# Mutating a nanobody against a Rhodocyclales response regulator

The target was a response regulator from Rhodocyclales, possibly just one domain of it.

Target sequence: MPSPATILLVDDSRASRMLCASVMRSQRPDLNLLEAGNGEAALEILSTARPDLAVLDMNMPGISGLELAEKIRVSHPDITLALLTANVQEAIQRRAAGLGVRFFRKPIGEAVISDILQLLD

Starting nanobody, numbered sequentially along the chain: QVQLQESGGGLVQAGGSLRLSCAASGTIGSILLSGWYRQAPGKERELVASILSGGITDYADSVKGRFTISRDNAKNTVYLQMNSLKPEDTAVYYCAVVEAEDPTDWDLLEYWGQGTQVTVSS

Computed backbone of the complex, before any changes:
């Protein structure tokens, strides 16, 4: 049997991570979830763990979600990346596409989470 | 703006039961998630049970089948029924609520109780 999928959630809002985790587990109860509150913490987790999917918020103190995605593409090119953000500017979407990062729009809810989780399939 | 008051913790023998309550007061907006989290000494806070606004519940594997989360929306109160308690359940239990401050701006706020000690003796 394959192992449970592992997802890294990166968002500086603990409330957002709590809600996102709850909705994800409601759809796939066996997920293994790792959490980081900023890009530095995310990179530290990636030094010892290899998630199947990283879900990144755009607006964070320090490095942005796109800057984090760029660093992950260099160090871990095989991790599937998703940006989940309220920021829908087309420039952001184009830059994400250039990095191979799938783009998803907040608010966090059942439909957008279902679409994100399909990236594991 | 939201205040959470936990009650129901204490000392109990293994195999026993406790019921935790978490009453929310103050200016309450749209609650998206309510839950119980616990922290044992030297460990990180972990999910015990949660309930989404639509009623869907989630449980940590270690408590599944023994604990039940429920809510009374009229009283803005969330409960955790804890049965078949084990020494491993010993921790401080925290109530948490995630609220939408403004659903159109997607600003989320989290509120936490101060915690209630649960101690399970063998």
């Amino acid at each position: 049997m394959p192992s449970p999928a592992t997802i890294l959630l990166v968002d500086d809002s603990r409330a957002s991570r709590m809600l996102c985790a709850s909705v994800m587990r409601s759809q796939r109860p066996d997920l293994n979830l790792l959490e980081a509150g900023n890009g530095e913490a995310a990179l530290e987790i990636l030094s010892t763990a290899r998630p199947d999917l990283a879900v990144l918020d755009m607006n964070m103190p320090g490095i942005s979600g796109l800057e984090l995605a760029e660093k992950i593409r260099v160090s871990h090119p095989d991790i599937t990346l998703a940006l989940l953000t309220a920021n829908v500017q087309e420039a952001i979407q184009r830059r994400a596409a250039g990095l191979g990062v799938r783009f998803f729009r907040k608010p966090i809810g059942e439909a957008v989470i279902s679409d994100i989780l399909q990236l594991l399939d | 703006q939201v205040q959470l008051q936990e009650s129901g913790g204490g000392l109990v023998q293994a195999g026993g039961s406790l019921r935790l309550s978490c009453a929310a007061s103050g200016t309450i907006g749209s609650i998206l998630l309510s839950g119980w989290y616990r922290q044992a000494p030297g460990k990180e806070r972990e999910l015990v049970a949660s309930i989404l606004s639509g009623g869907i519940t989630d449980y940590a594997d270690s408590v599944k089948g023994r604990f039940t989360i429920s809510r009374d929306n009229a009283k803005n109160t969330v409960y955790l029924q804890m049965n078949s308690l084990k020494p491993e359940d010993t921790a401080v239990y925290y109530c948490a609520v995630v609220e939408a401050e403004d659903p159109t701006d997607w600003d989320l706020l989290e509120y936490w109780g101060q915690g209630t000690q649960v101690t399970v003796s063998s």

No experiment stands behind these structures or binding outcomes; all are computed predictions.

## 1. S50D + L52T + E110G

S50D + L52T + E110G was predicted to weaken binding greatly, so the starting design remained the incumbent. In the binder's CDR2, S50 had grazed target S22, and L52 had rested against target S22 and V23. In CDR3, E110 had lain against target R14 and A15, forming a salt bridge with the arginine. The mutant could not be placed reliably on the target. Losing that charge pair and shrinking the leucine were both plausible causes.

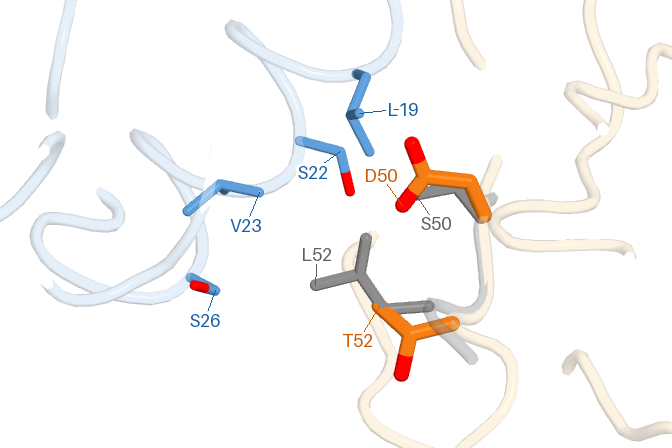
L52T and S50D near target L19, S22, V23 and S26, with the mutant laid onto the earlier pose, old side chains in gray, new ones in orange and target residues in blue. Dashes in these pictures mark polar contacts in a single prediction; the text follows the consensus of the predictions, so the two can differ.

## 2. L33T + I56L + E110M

Computation placed L33T + I56L + E110M far below the incumbent. The binder's L33, in CDR1, had nestled against target M18, L19 and S22, while I56, in CDR2, had leaned on target S26. No dependable binding arrangement emerged. Threonine offered less nonpolar surface than leucine, and methionine could not pair with the charge of target R14, so more than one mutation could have done harm.

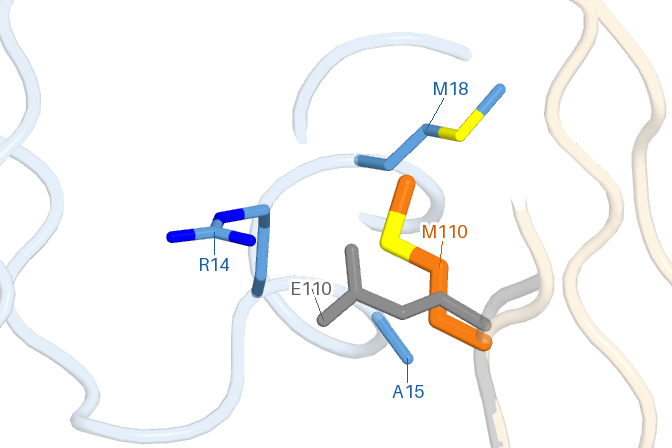
E110M beside target R14, A15 and M18.

## 3. S50A + L52F + W106Y

S50A + L52F + W106Y, when placed in the incumbent, shifted predicted binding unfavorably. Binder A50 only grazed target S22, as serine had. F52 kept the leucine's contacts and added target L19 and S26, while Y106, in CDR3, added target A86 to the tryptophan's K106 and P107. However, the binder's unchanged L33 lost its hold on target M18 and S22. The new contacts may have come at the expense of a snugger fit there.

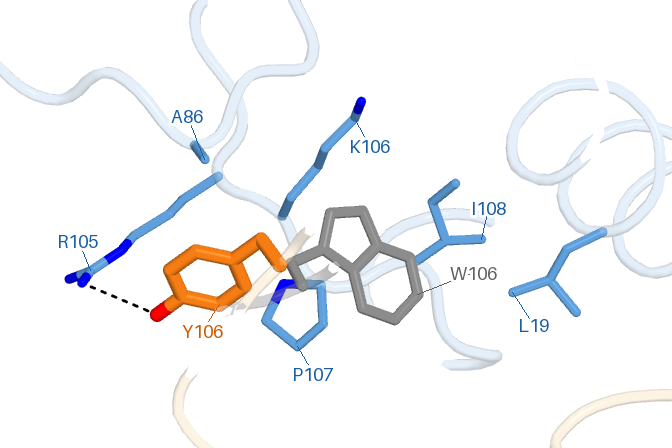
W106Y with target L19, A86, R105, K106, P107 and I108.

## 4. D105S

Per the model, binding after D105S moved upward, and this mutant became the incumbent. Neither the aspartate nor the serine at this binder CDR3 position touched the target consistently, so the contacts did not explain the gain. An effect on loop shape or overall charge was possible.

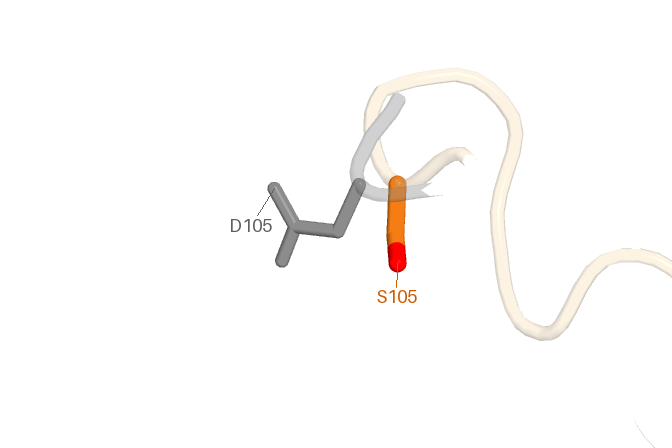
D105S, with no target residue close enough to be drawn.

## 5. L109M

The computed outcome for L109M was essentially flat for binding, and the mutation was not kept. Leucine and methionine alike only brushed target A15. This binder CDR3 position appeared too peripheral for an exchange of similar nonpolar side chains to matter.

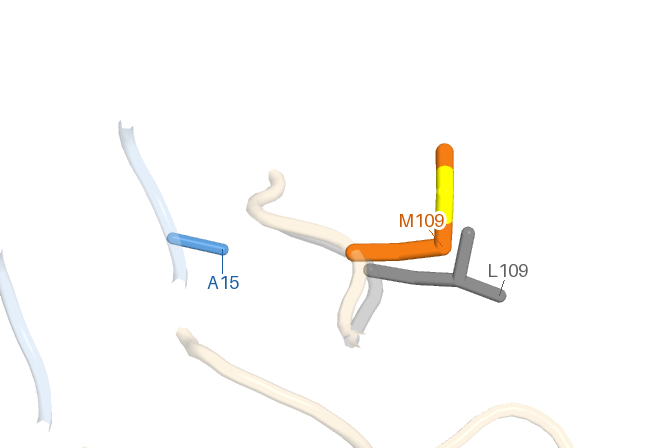
L109M beside target A15.

## 6. L52Y + D58S + V98F

L52Y + D58S + V98F was predicted to weaken binding sharply and was dropped. In the incumbent, L52 had covered target S22 and V23, D58 in CDR2 had formed a salt bridge with target R25, and V98 in CDR3 had fitted against target A15 and M18. The mutant's position on the target was uncertain. Aromatic rings might have crowded surfaces suited to smaller side chains, while serine gave up the charge pair.

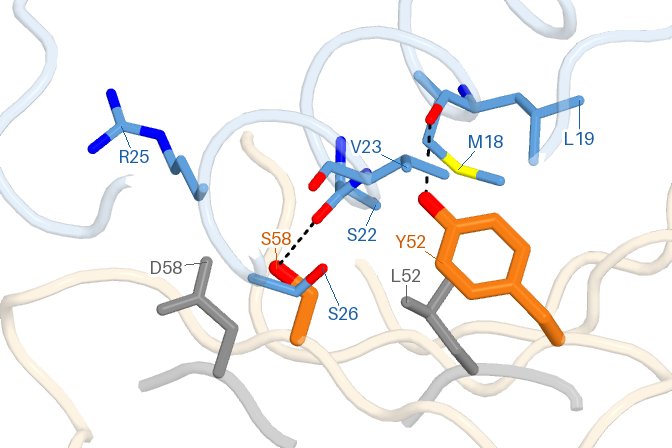
L52Y and D58S near target M18, L19, S22, V23, R25 and S26.

## 7. I56G + L108W + L109D

I56G + L108W + L109D fell below the incumbent in predicted binding. Binder G56 retained only a faint contact with target S26, and D109 still just brushed target A15. In CDR3, L108 had sat against target A15, S16 and L19; tryptophan left A15 and reached target P107 and I108. The binder's E110 gained contact with target M18 but lost its salt bridge to target R14. The bulky ring or the new neighboring acid may have disturbed that pairing.

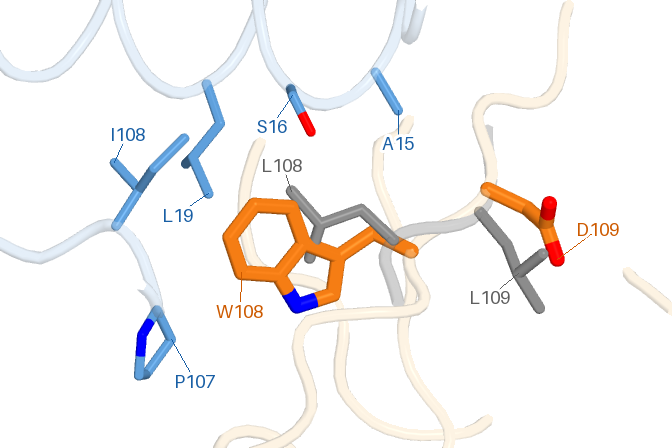
L108W and L109D with target A15, S16, L19, P107 and I108.

## 8. E110K

E110K, introduced into the incumbent, shifted predicted binding far in the unfavorable direction. The model no longer found a reliable placement for the binder. Lysine put a positive charge where glutamate had paired with target R14, presumably turning attraction into repulsion. This lone mutation showed how sensitive binder position 110 was, and suggested that losing the acid had also hurt mutants 1 and 2.

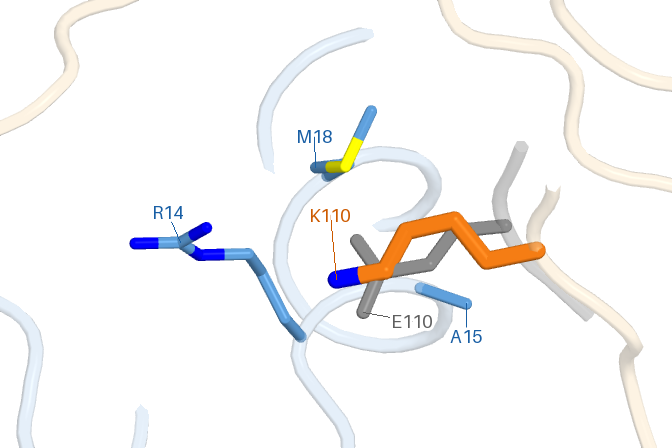
E110K beside target R14, A15 and M18.

## 9. L32Y + L52S + L108N

Per the model, binding after L32Y + L52S + L108N moved downward from the incumbent. The binder also adopted a different pose. Its L32, in CDR1, had touched target L19, whereas Y32 met target K106 and P107 and hydrogen-bonded to the backbone of target I108. S52 moved to target P107, and N108 hydrogen-bonded to target D12 and D57. Replacing these leucines probably loosened the nonpolar grip around target L19 and V23, and the new polar contacts evidently did not compensate.

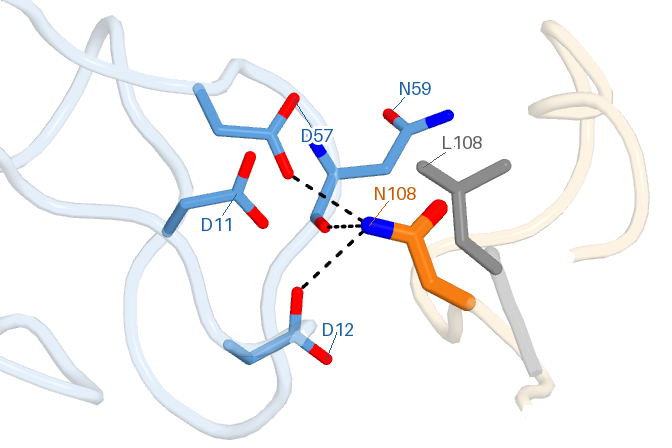
L108N with target D11, D12, D57 and N59, the old binder laid onto the new pose.

## 10. L33V

The computed outcome for L33V against the incumbent was strongly negative for binding. The binder's leucine had spanned target M18, L19 and S22, but valine reached only L19. Valine is also nonpolar, yet it is shorter and branches closer to the backbone. This position therefore seemed to need leucine's reach and shape as well as its hydrophobicity.

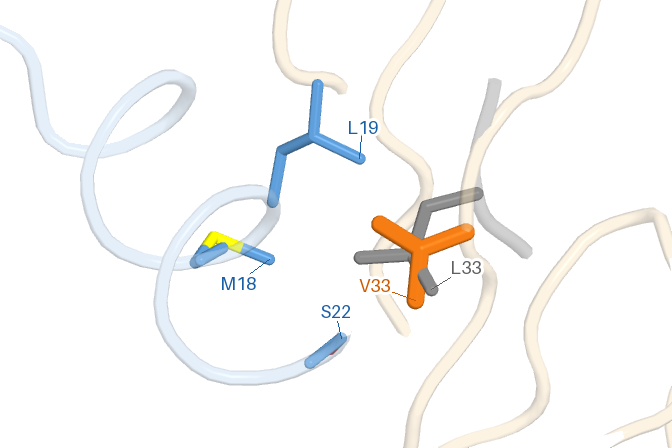
L33V against target M18, L19 and S22.

## 11. S50H + W106M + L108K

S50H + W106M + L108K was predicted to weaken binding by a large margin. Binder H50 gained a hydrogen bond to target S22, M106 touched target A86 and K106 as well as P107, and the binder's Y59 gained a backbone hydrogen bond to target R25. K108, however, only skimmed target A15, S16 and L19, where leucine had fitted closely. A charged side chain on that largely nonpolar patch was a likely liability, though it was not tested alone.

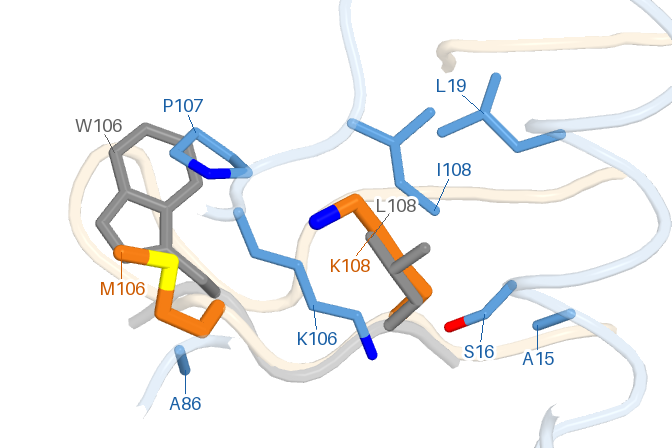
L108K and W106M with target A15, S16, L19, A86, K106, P107 and I108.

## 12. D58G + A96V + L108G

The prediction put D58G + A96V + L108G far below the incumbent. Binder G58 lost target R25, and G108 kept only a trace of contact with target A15. V96 pressed more firmly on target M18 than alanine had, and the binder's W106 picked up target L19 and I108. Meanwhile, binder L33 lost target S22 and binder V98 lost target M18. The glycines probably left gaps that this rearrangement could not fill.

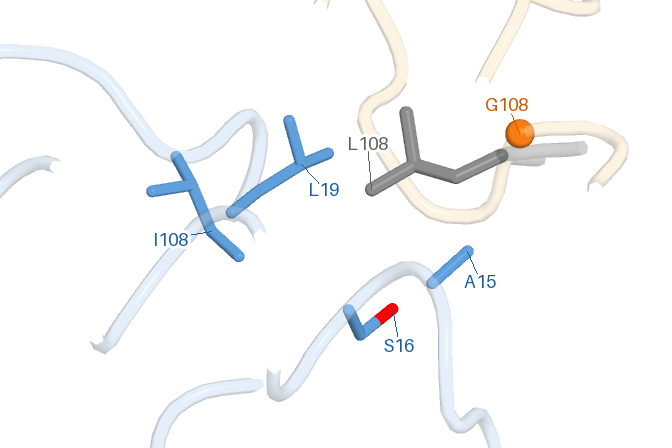
L108G near target A15, S16, L19 and I108.

## 13. D58V + V98L + L108T

D58V + V98L + L108T, when placed in the incumbent, shifted computed binding unfavorably. Binder V58 traded the salt bridge with target R25 for contact with target S26. L98 extended to target L19, while T108 held only target A15. The binder's L33 also slipped from target M18 and S22, and its L52 from S22. As in mutant 3, a larger side chain gained contacts while L33 lost them, which hinted at a poorer fit along the target helix.

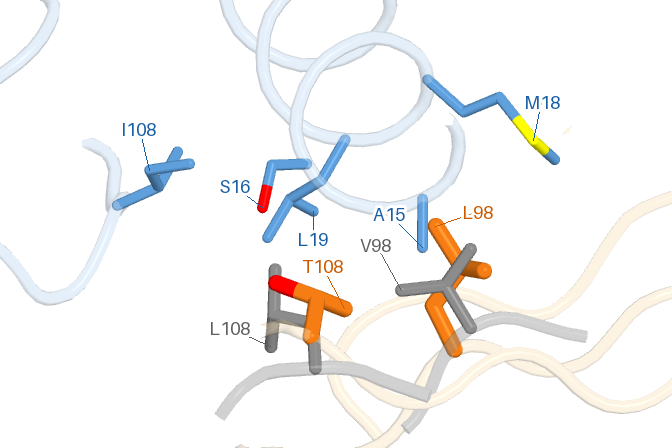
L108T and V98L with target A15, S16, M18, L19 and I108.

## 14. L33N + D58I + E110M

Per the model, binding after L33N + D58I + E110M moved steeply downward from the incumbent. No trustworthy complex was obtained. Asparagine replaced the binder's leucine at target M18 and L19 with a polar group, and the other mutations removed the acids that had paired with target R25 and R14. The result agreed with the earlier sensitivity of binder positions 33 and 110, without separating their effects.

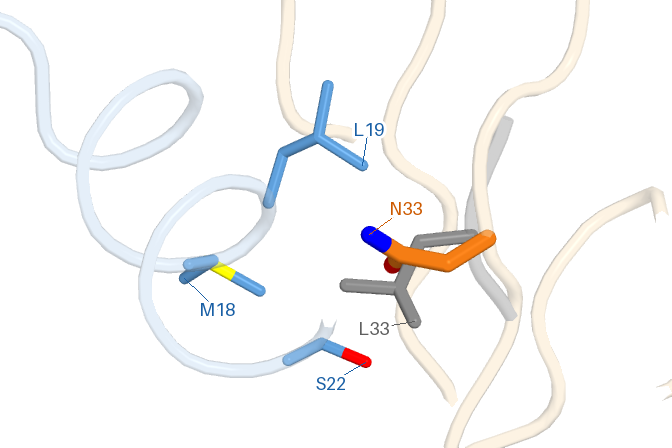
L33N near target M18, L19 and S22, with the mutant laid onto the earlier pose.

## 15. I56S + D58Y + T104D

The computed outcome for I56S + D58Y + T104D was positive for binding, and this mutant became the incumbent. Binder S56 exchanged contact with target S26 for a hydrogen bond to the target's E110, a different residue from the binder's E110. Y58 gave up the salt bridge but lay against target R25 and P29, surfaces that an aromatic ring can cover well. Position 104 made no steady contact before or after. Elsewhere, binder E110 gained target M18 and binder L52 lost target S22. No single mutation could be credited, but the salt bridge to target R25 had proved replaceable.

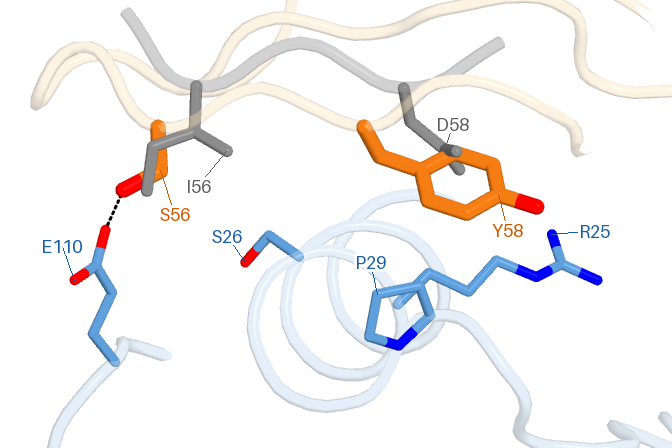
D58Y and I56S with target R25, S26, P29 and E110.

## 16. G54S + W106S + E110D

G54S + W106S + E110D was predicted to improve binding, and all three mutations were carried forward. Glycine at binder position 54, in CDR2, had made no steady contact; serine hydrogen-bonded to target E110, which binder L52 now touched too. S106 only skimmed target A86, K106 and P107, so the tryptophan seemed dispensable. Binder D110 lost the glutamate's hydrogen bond to the backbone of target A15 but kept its other contacts, including the salt bridge to target R14. The binder's framework R45 also no longer sat near that arginine. The new hydrogen bond and reduced repulsion could both have helped.

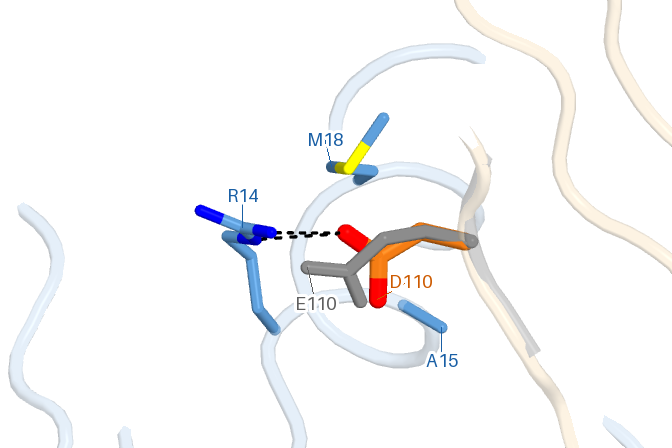
E110D beside target R14, A15 and M18.

## 17. L32Q + T57N + L109S

L32Q + T57N + L109S came out about level with the incumbent in predicted binding and was not kept. Binder Q32 rested on target L19 as leucine had, perhaps through the nonpolar part of its side chain. N57 and S109, like their predecessors, only grazed target S26 and A15, respectively. These positions appeared to tolerate uncharged polar residues.

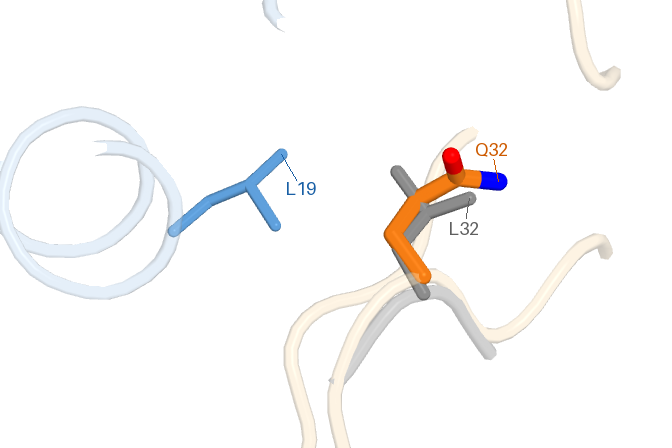
L32Q beside target L19.

## The final design

The best design was mutant 16, which carried G54S + I56S + D58Y + T104D + D105S + W106S + E110D. Its predicted binding was far better than that of the starting nanobody, and its interface was modelled with confidence.

Final sequence: QVQLQESGGGLVQAGGSLRLSCAASGTIGSILLSGWYRQAPGKERELVASILSSGSTYYADSVKGRFTISRDNAKNTVYLQMNSLKPEDTAVYYCAVVEAEDPDSSDLLDYWGQGTQVTVSS

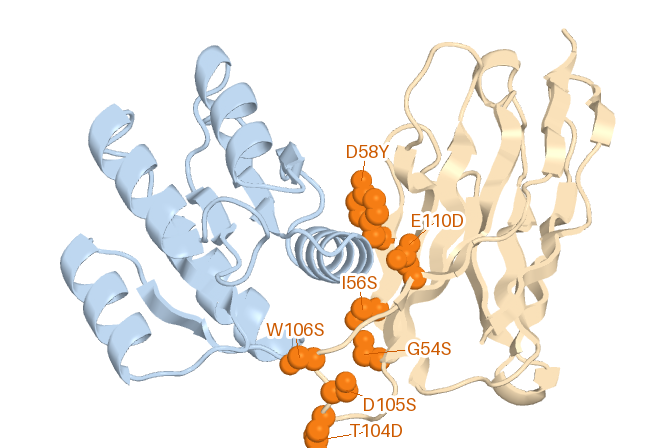
The whole final complex, with the target in pale blue, the binder in pale orange and side chains that differ from the start as orange spheres.

## What the predictions favored

The predictions favored a close nonpolar fit along the target helix from A15 to V23. Binder L33 covered target M18, L19 and S22, and even valine was a poor substitute. Binder L108 covered target A15, S16 and L19, V98 met A15 and M18, and L52 met V23. Every mutant that replaced L108, V98 or L52 fared worse, though always alongside other mutations. The binder's framework Y37 and W112, never varied, also lay against target M18.

Around that core, the model favored an acid at binder position 110, either glutamate or aspartate, facing target R14. The best design also had serines at 54 and 56 hydrogen-bonding to target E110, S50 hydrogen-bonding to target S22, and a tyrosine at 58 against target R25 and P29. Binder positions 32, 57, 106 and 109 seemed more permissive, and serine at 105 helped for reasons the contacts did not reveal.

The predictions argued against a neutral or positive residue opposite target R14, against shortening binder L33 or making L108 polar, and against added bulk that gained contacts while loosening the nonpolar core.